# Fitting a minibinder to a winged helix-turn-helix domain

A loop tyrosine stood out at the binding site of the target, a winged helix-turn-helix domain-containing protein from Burkholderiales. The starting binder was a four-helix miniprotein of 63 residues.

Target sequence: MTTPDDKRKALASILAAHPGNSCTVQCVRIRAALSQFSLTTFEAMRQLDVYDPRARVLQLRNAGESITTTWTRIATESGDLHRVGVYVLATGAPR

Starting binder: SLRRALKRRFPNISDSEVEKIVSIVKKAKSMRELRRLLREALGGSPEYIERIVNVAMEYLMSQ

A model of the two together, with the target as the first chain:
């Protein structure tokens, strides 16, 4: 079972291996993360330095990746619940 | 909207600062760049910058 700290370390490693701001490299970072675990939009932005995770996932889908979006709610700083996308690669049962 | 969210979270924020933040959020291409541009434009404490980043991120996630 992957702990939250293990996931953070893995995401940091992915970011370090694929630096840059291009749409292509942001897609590469998301795809690498999805091979190991599910990924929220919050995690993609904060830990993979992806500015528009929804657009990047659409690009991956268009390239043939089987990515499922589920939804969860996360409390924000203001206390409001926001719907947050969770991305899962469908070719396995990521943890 | 981002303007409304900023004024709600920072009741004393000036219209000038709001427009700077809105402009920066529109032009940034990564979260790292967003933080850098905000720090350069606004100054202030790291805590202040991170609160602005959190507001921007909530806005971007709701798009």
């Amino acid at each position: 079972m992957t702990t939250p700290d293990d996931k953070r370390k893995a995401l940091a490693s992915i970011l370090a291996a694929h630096p840059g701001n291009s749409c292509t490299v942001q897609c590469v970072r998301i795809r690498a993360a999805l091979s190991q675990f599910s990924l929220t939009t919050f995690e993609a932005m904060r830990q993979l330095d992806v500015y528009d995770p929804r657009a990047r996932v659409l690009q991956l889908r268009n390239a043939g990746e089987s990515i499922t979006t589920t939804w969860t709610r996360i409390a924000t700083e203001s206390g409001d619940l926001h719907r947050v996308g969770v991305y899962v690669l469908a070719t396995g049962a990521p943890r | 909207s981002l303007r409304r969210a900023l004024k709600r979270r920072f009741p004393n924020i000036s219209d000038s600062e709001v427009e700077k933040i809105v402009s920066i959020v529109k032009k940034a291409k990564s979260m790292r760049e967003l933080r850098r541009l905000l720090r350069e434009a606004l100054g202030g404490s790291p805590e202040y910058i991170e609160r602005i980043v959190n507001v921007a991120m909530e806005y971007l996630m709701s798009q």

All structures were computed, so every binding effect here is a prediction, not a measurement.

Binder Ala28, Met31, Leu34 and Leu60 surrounded that tyrosine, Tyr51, while binder helix 4 lay against target Phe42, Met45 and Arg46. Each mutant was made from the baseline, the best design up to that point. Below, residues belong to the binder unless assigned to the target.

## Helix 4 and the polar contacts

With Arg8→Asn, Lys29→Leu, Arg32→Tyr and Glu58→Lys, predicted binding deteriorated. Glu58 had rested against target Thr76, while Lys29 and Arg32 made backbone hydrogen bonds to target Gln26 and Asp49. The mutant could not be placed reliably, leaving the cause open.

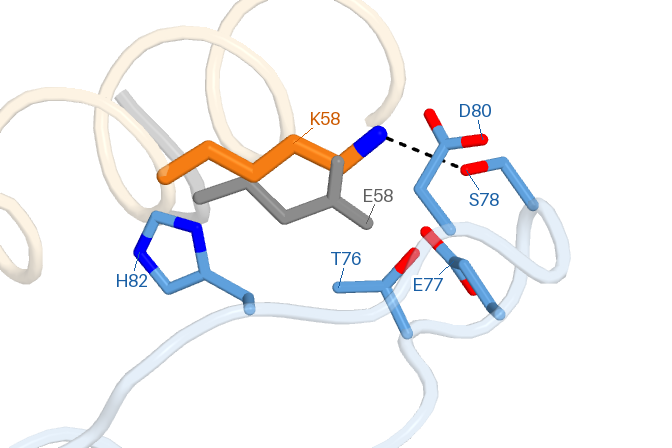
Glu58→Lys near target Thr76, Ser78 and His82, with the old side chain gray, the new one orange and target residues blue. Only one of the repeated predictions is pictured each time, with dashes for its possible hydrogen bonds; the text goes by what most predictions agree on, which may be fewer bonds.

Bearing Ala28→Pro, Gly44→Ala and Met61→Val, the binder was predicted to bind more strongly and became the baseline. Pro28 still met target Tyr51, Val61 still met target Phe42, and position 44 made no lasting contact. Proline may have stiffened its loop, and a possible repulsion between Arg35 and target Arg46 disappeared.

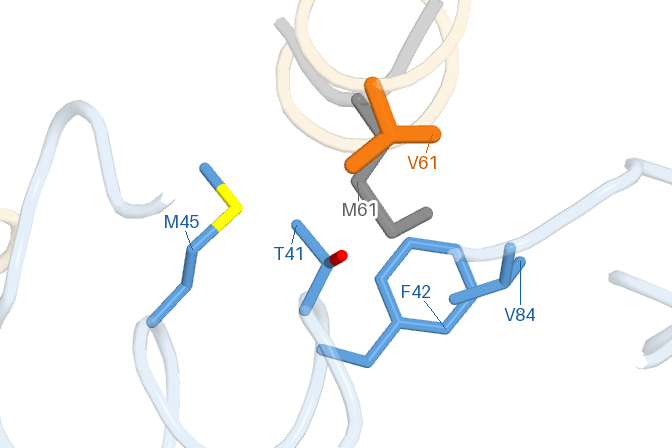
Met61→Val beside target Thr41, Phe42, Met45 and Val84.

Swapping in Arg9→Met, Arg32→Pro, Glu33→Arg and Arg51→Tyr gave a far weaker predicted binder. No dependable complex emerged. Arg32 and Arg51 had formed salt bridges with target Asp49 and Glu77, which neutral replacements cannot make. Proline also lacks the amide hydrogen that may have supported the backbone bond to target Asp49.

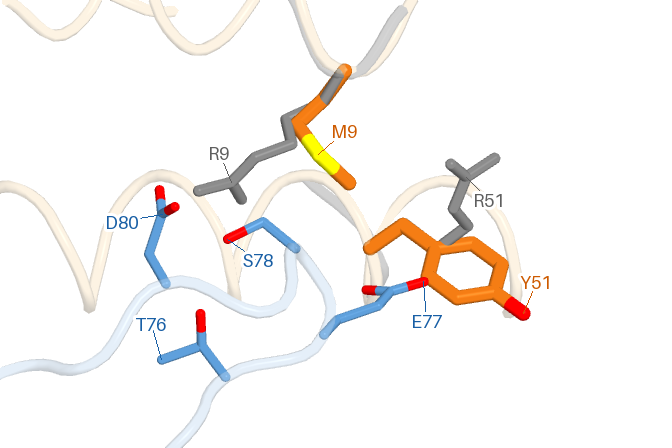
Arg9→Met and Arg51→Tyr, overlaid on the baseline pose near target Glu77 and Ser78.

Computed affinity following Arg9→Lys, Val25→Phe, Arg51→Tyr and Val61→Leu turned out much lower. Arg9 had hydrogen-bonded to target Ser78, and the charge facing target Glu77 was again removed. Larger residues might also have crowded target Tyr51 and Phe42, but the mutant's placement was uncertain.

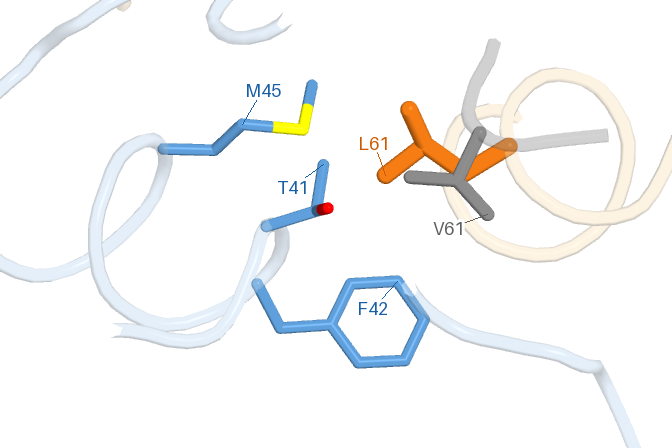
Val61→Leu, overlaid on the baseline pose beside target Thr41, Phe42 and Met45.

Once Arg8→Val, Glu58→Gln and Gln63→Met were in the sequence, expected affinity was lower. Position 8 lost its salt bridge to target Asp80, and position 63 its backbone bond to target Arg54. Gln58 preserved the packing but not the hydrogen bond to target Thr76. Together, these polar links probably helped.

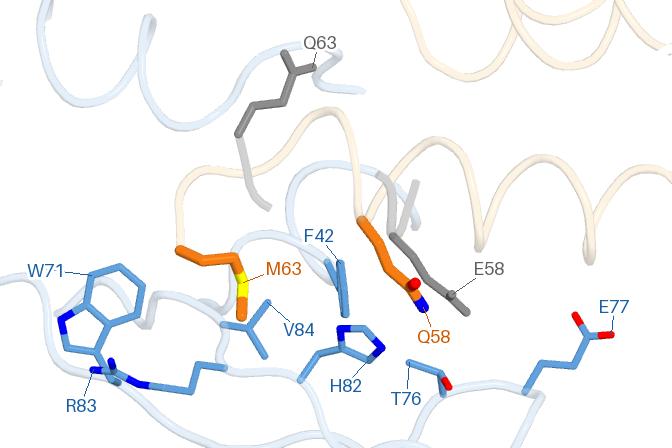
Glu58→Gln and Gln63→Met with target Phe42, Thr76 and His82.

With Arg9→Tyr, Val25→Leu, Arg32→His and Met57→Gln, modelled binding deteriorated sharply. Gln57 hydrogen-bonded to target Arg46 but no longer reached target Phe42. Tyr9 lost the hydrogen bond to target Ser78, and His32 the salt bridge to target Asp49. New packing, including Leu25 against target Tyr51, apparently could not compensate.

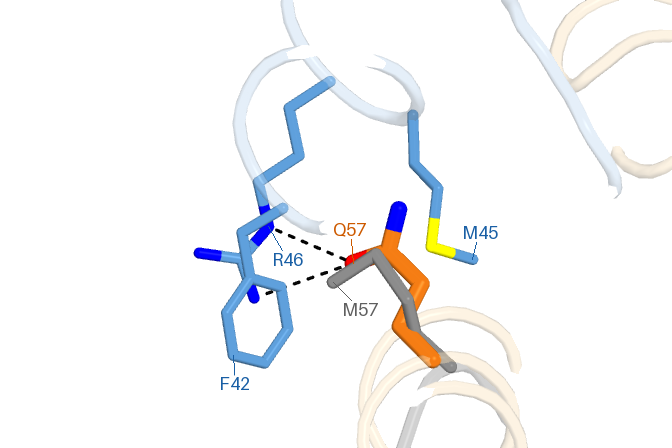
Met57→Gln beside target Phe42, Met45 and Arg46.

Bearing Ser16→Glu and Ser62→Asp, the binder bound more strongly in the prediction, and both were kept. Asp62 retained serine's hydrogen bond to target His82 and added packing there, while Val61 gained contact with target Val84. A carboxylate is a good partner for histidine, although Glu16, outside the interface, may also have contributed.

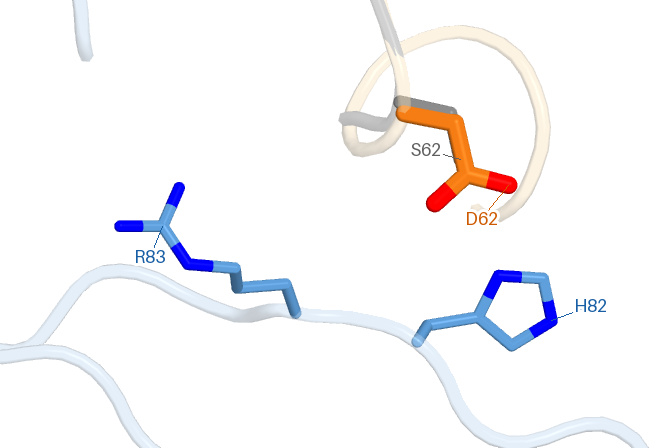
Ser62→Asp beside target His82 and Arg83.

## Around target Arg46 and Asn21

Swapping in Asn12→Asp and Met57→Glu left a weaker predicted binder. Glu57 formed a salt bridge with target Arg46 but gave up methionine's contact with target Phe42. Position 12 had no steady partner, and the two effects could not be separated. A new salt bridge was no guarantee of progress.

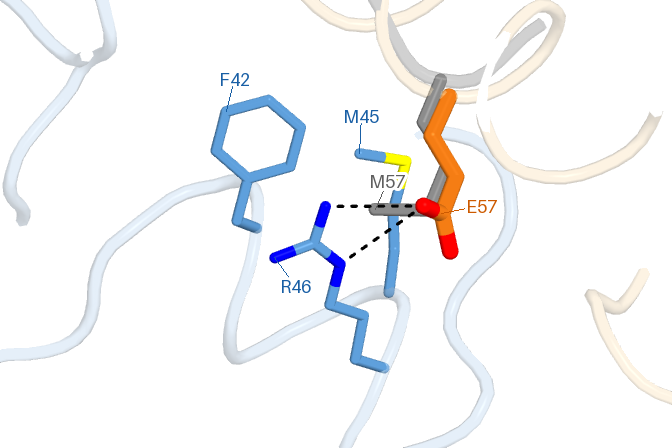
Met57→Glu beside target Phe42, Met45 and Arg46.

Predicted affinity following Lys29→Ile and Glu33→Lys turned out far lower. Ile29 kept the backbone bond to target Gln26 and leaned on target Asn21, which Glu33 had only grazed and Lys33 did not engage. These small shifts did not explain so large a drop.

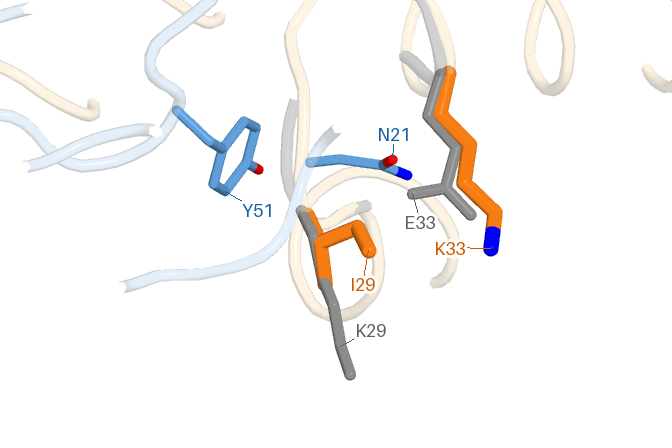
Lys29→Ile and Glu33→Lys near target Asn21 and Tyr51.

Once Lys29→Arg, Asn54→Met and Met57→Val were in place, computed affinity was much lower. Arg29 preserved the backbone bond, but Met54 replaced a hydrogen bond to target Arg46 with simple packing, and the short Val57 no longer reached that arginine. Leaving its charged group poorly partnered may have been costly.

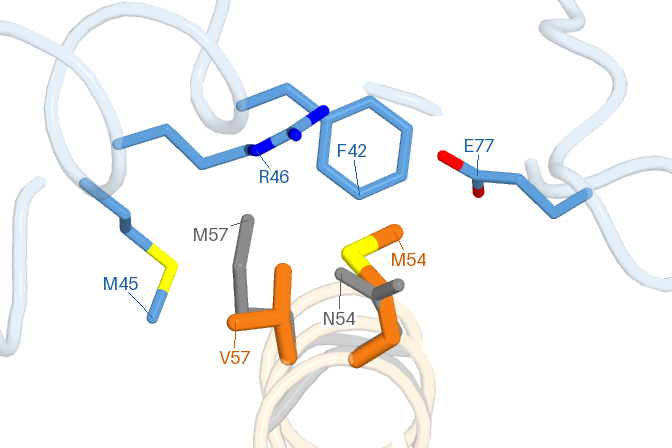
Met57→Val and Asn54→Met near target Phe42, Arg46 and Glu77.

With Arg9→Gln, Met57→Leu and Val61→Phe, predicted binding fell steeply. Val61 had nestled among target Thr41, Phe42 and Val84, where a rigid aromatic ring may not fit. The other substitutions altered residues touching target Ser78 and Arg46, and the complex was too uncertain to assign blame.

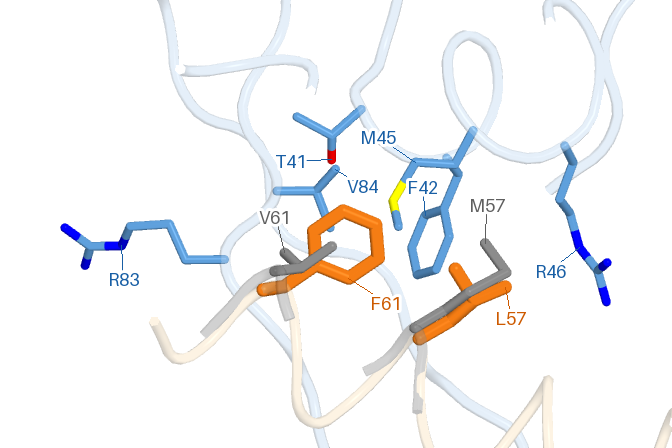
Val61→Phe and Met57→Leu near target Thr41, Phe42, Arg46 and Val84.

Bearing Ala5→Met, Ser23→Glu, Met57→Glu and Tyr59→Trp, the binder was expected to bind more strongly and became the baseline. Only Glu57 steadily touched the target, trading contacts with its Phe42 and Met45 for a salt bridge to its Arg46. The same substitution had appeared in a losing mutant, so its companions probably mattered, perhaps through the binder's own fold.

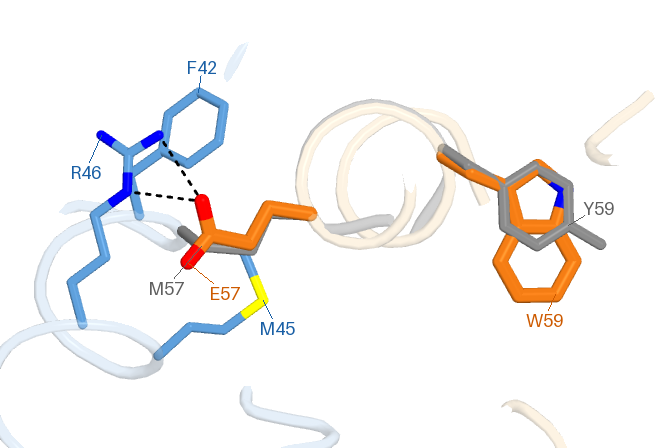
Met57→Glu and Tyr59→Trp with target Phe42, Met45 and Arg46.

## Around target Phe42 and Tyr51

Swapping in Met31→Val and Val61→Ala produced a far weaker predicted binder. Met31 had covered target Met45 and Tyr51, and Val61 the patch around target Phe42. Shortening both plausibly left hydrophobic surface uncovered, though there was no trustworthy pose to confirm it.

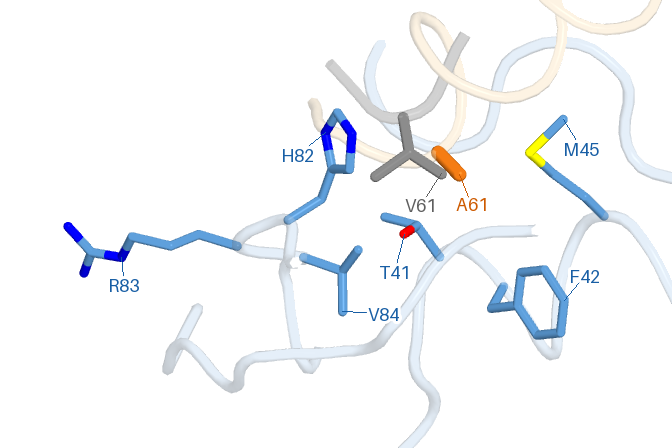
Val61→Ala beside target Thr41, Phe42 and Val84.

Modelled affinity following Arg8→Gly, Leu60→Arg and Val61→Ala turned out much lower. Gly8 lost the salt bridge to target Asp80, and Ala61 reached only target Phe42. Arg60 added hydrogen bonds to target Tyr51, but may have paid a price for bringing charge into a nonpolar patch.

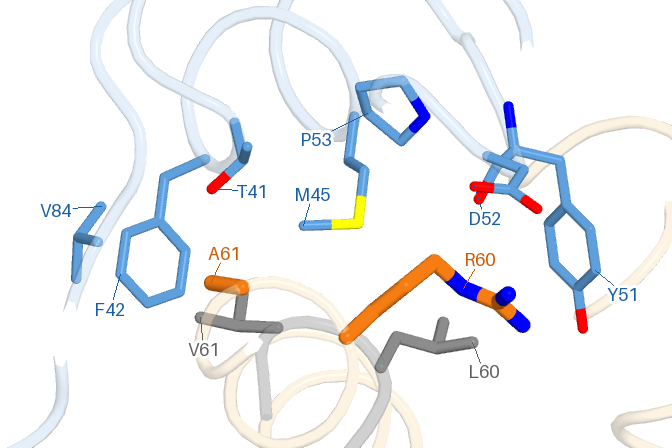
Val61→Ala and Leu60→Arg near target Phe42, Met45, Tyr51 and Asp52.

Once the reversions Pro28→Ala, Glu57→Met and Asp62→Ser were made, predicted affinity was far lower. Ala28 still touched target Tyr51, and Met57 exchanged the salt bridge for its former packing. Ser62 lost the hydrogen bond to target His82, and Glu58 and Val61 also shed contacts, suggesting a less well seated helix 4.

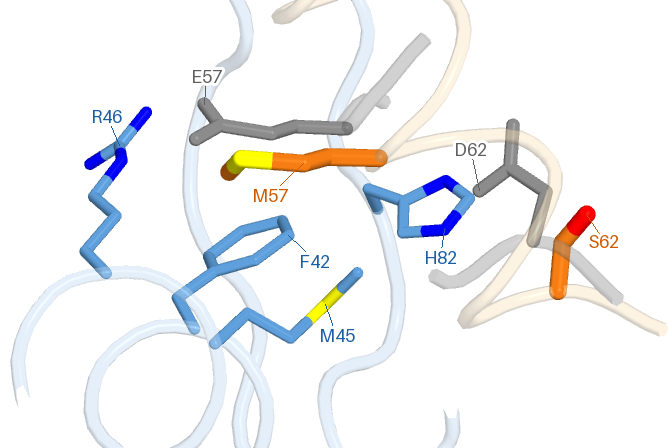
Glu57→Met and Asp62→Ser near target Phe42, Arg46 and His82.

## The binder's framework, loops and contact helices

With Phe10→Leu, Glu19→Asp and Ile24→Val, computed binding improved, and all three were carried forward. None of these positions steadily touched the target before or after, so contacts did not explain the gain.

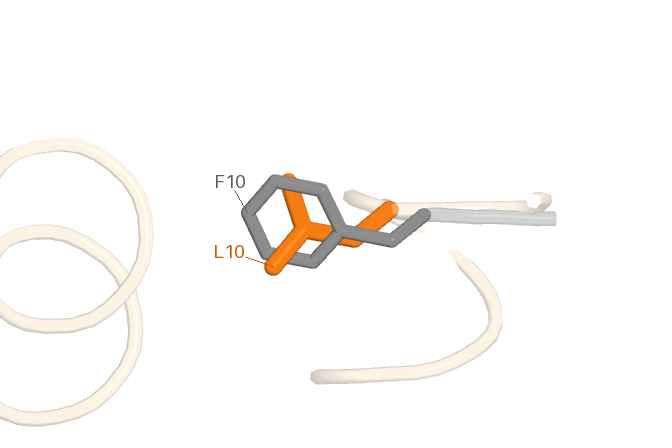
Phe10→Leu, with no target residue near enough to be drawn.

Bearing Ser45→Pro and Glu57→Met, the binder had about the same predicted strength, and the baseline stayed. Position 45 lay off the interface, while Met57 gave up the salt bridge to target Arg46 and gained packing against target Met45. Charge pairing and nonpolar contact may have been of similar value here.

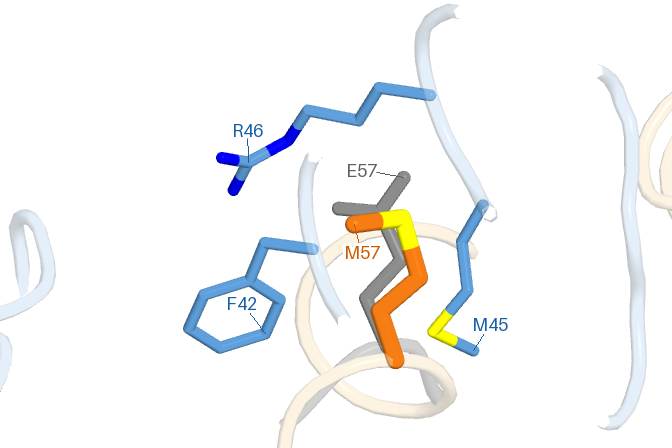
Glu57→Met beside target Phe42, Met45 and Arg46.

Swapping in Ser30→Gly, Glu33→Phe and Leu34→Ala made a much weaker binder in the prediction. Ser30 had hydrogen-bonded to target Asn21, and Leu34 had pressed against target Tyr51. Removing the hydroxyl and trimming the leucine could have undermined both contacts, but the mutant's position was unresolved.

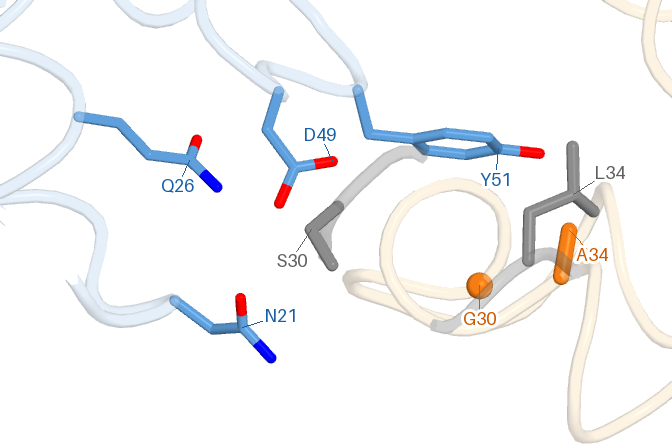
Ser30→Gly and Leu34→Ala, overlaid on the baseline pose near target Asn21 and Tyr51.

Expected affinity following Ser30→Ala and Val61→Leu turned out far lower. Again no reliable complex formed. Alanine offers no hydroxyl to target Asn21, and leucine's branched tip may fit beside target Phe42 less well than compact valine or flexible methionine. Either could have been responsible.

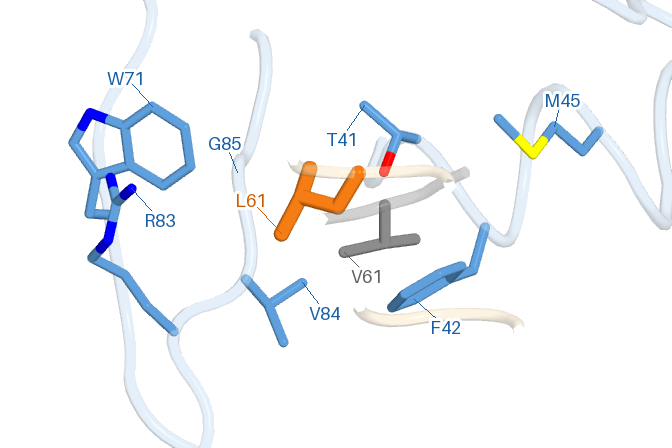
Val61→Leu beside target Thr41, Phe42 and Val84.

## The whole interface

The best design was the baseline completed by Phe10→Leu, Glu19→Asp and Ile24→Val. Its interface was modelled with confidence, and its predicted binding was far better than the starting binder's.

Final binder: SLRRMLKRRLPNISDEEVDKIVEVVKKPKSMRELRRLLREALGASPEYIERIVNVAEEWLVDQ

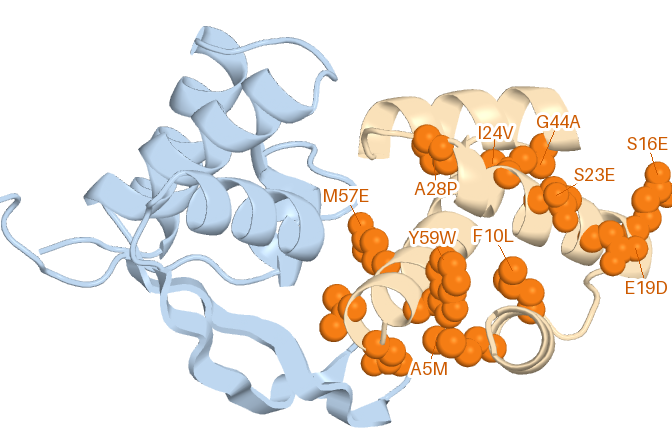
The final complex, with the target pale blue, the binder pale orange and side chains that differ from the start as orange spheres.

The predictions favored nonpolar cover for target Tyr51 and Met45, supplied by Pro28, Met31, Leu34 and Leu60, and a compact Val61 against target Thr41, Phe42 and Val84. Backbone hydrogen bonds to target Gln26, Asp49 and Tyr51 accompanied this packing.

Around that core, they favored matched polar partners: Arg8 and Arg32 for target Asp80 and Asp49, Ser30 for target Asn21, and acidic Glu58 and Asp62 for target Thr76 and His82. Arg9 remained beside target Ser78, and Asn54 ended up hydrogen-bonded to target Glu77. Position 57 accepted glutamate or methionine, both able to lie along target Arg46.

They disfavored mutants that removed these polar partners, shortened Met31 or Leu34, charged position 60, or put alanine, leucine or phenylalanine at 61. Because substitutions always came in groups, each of these preferences remains an inference.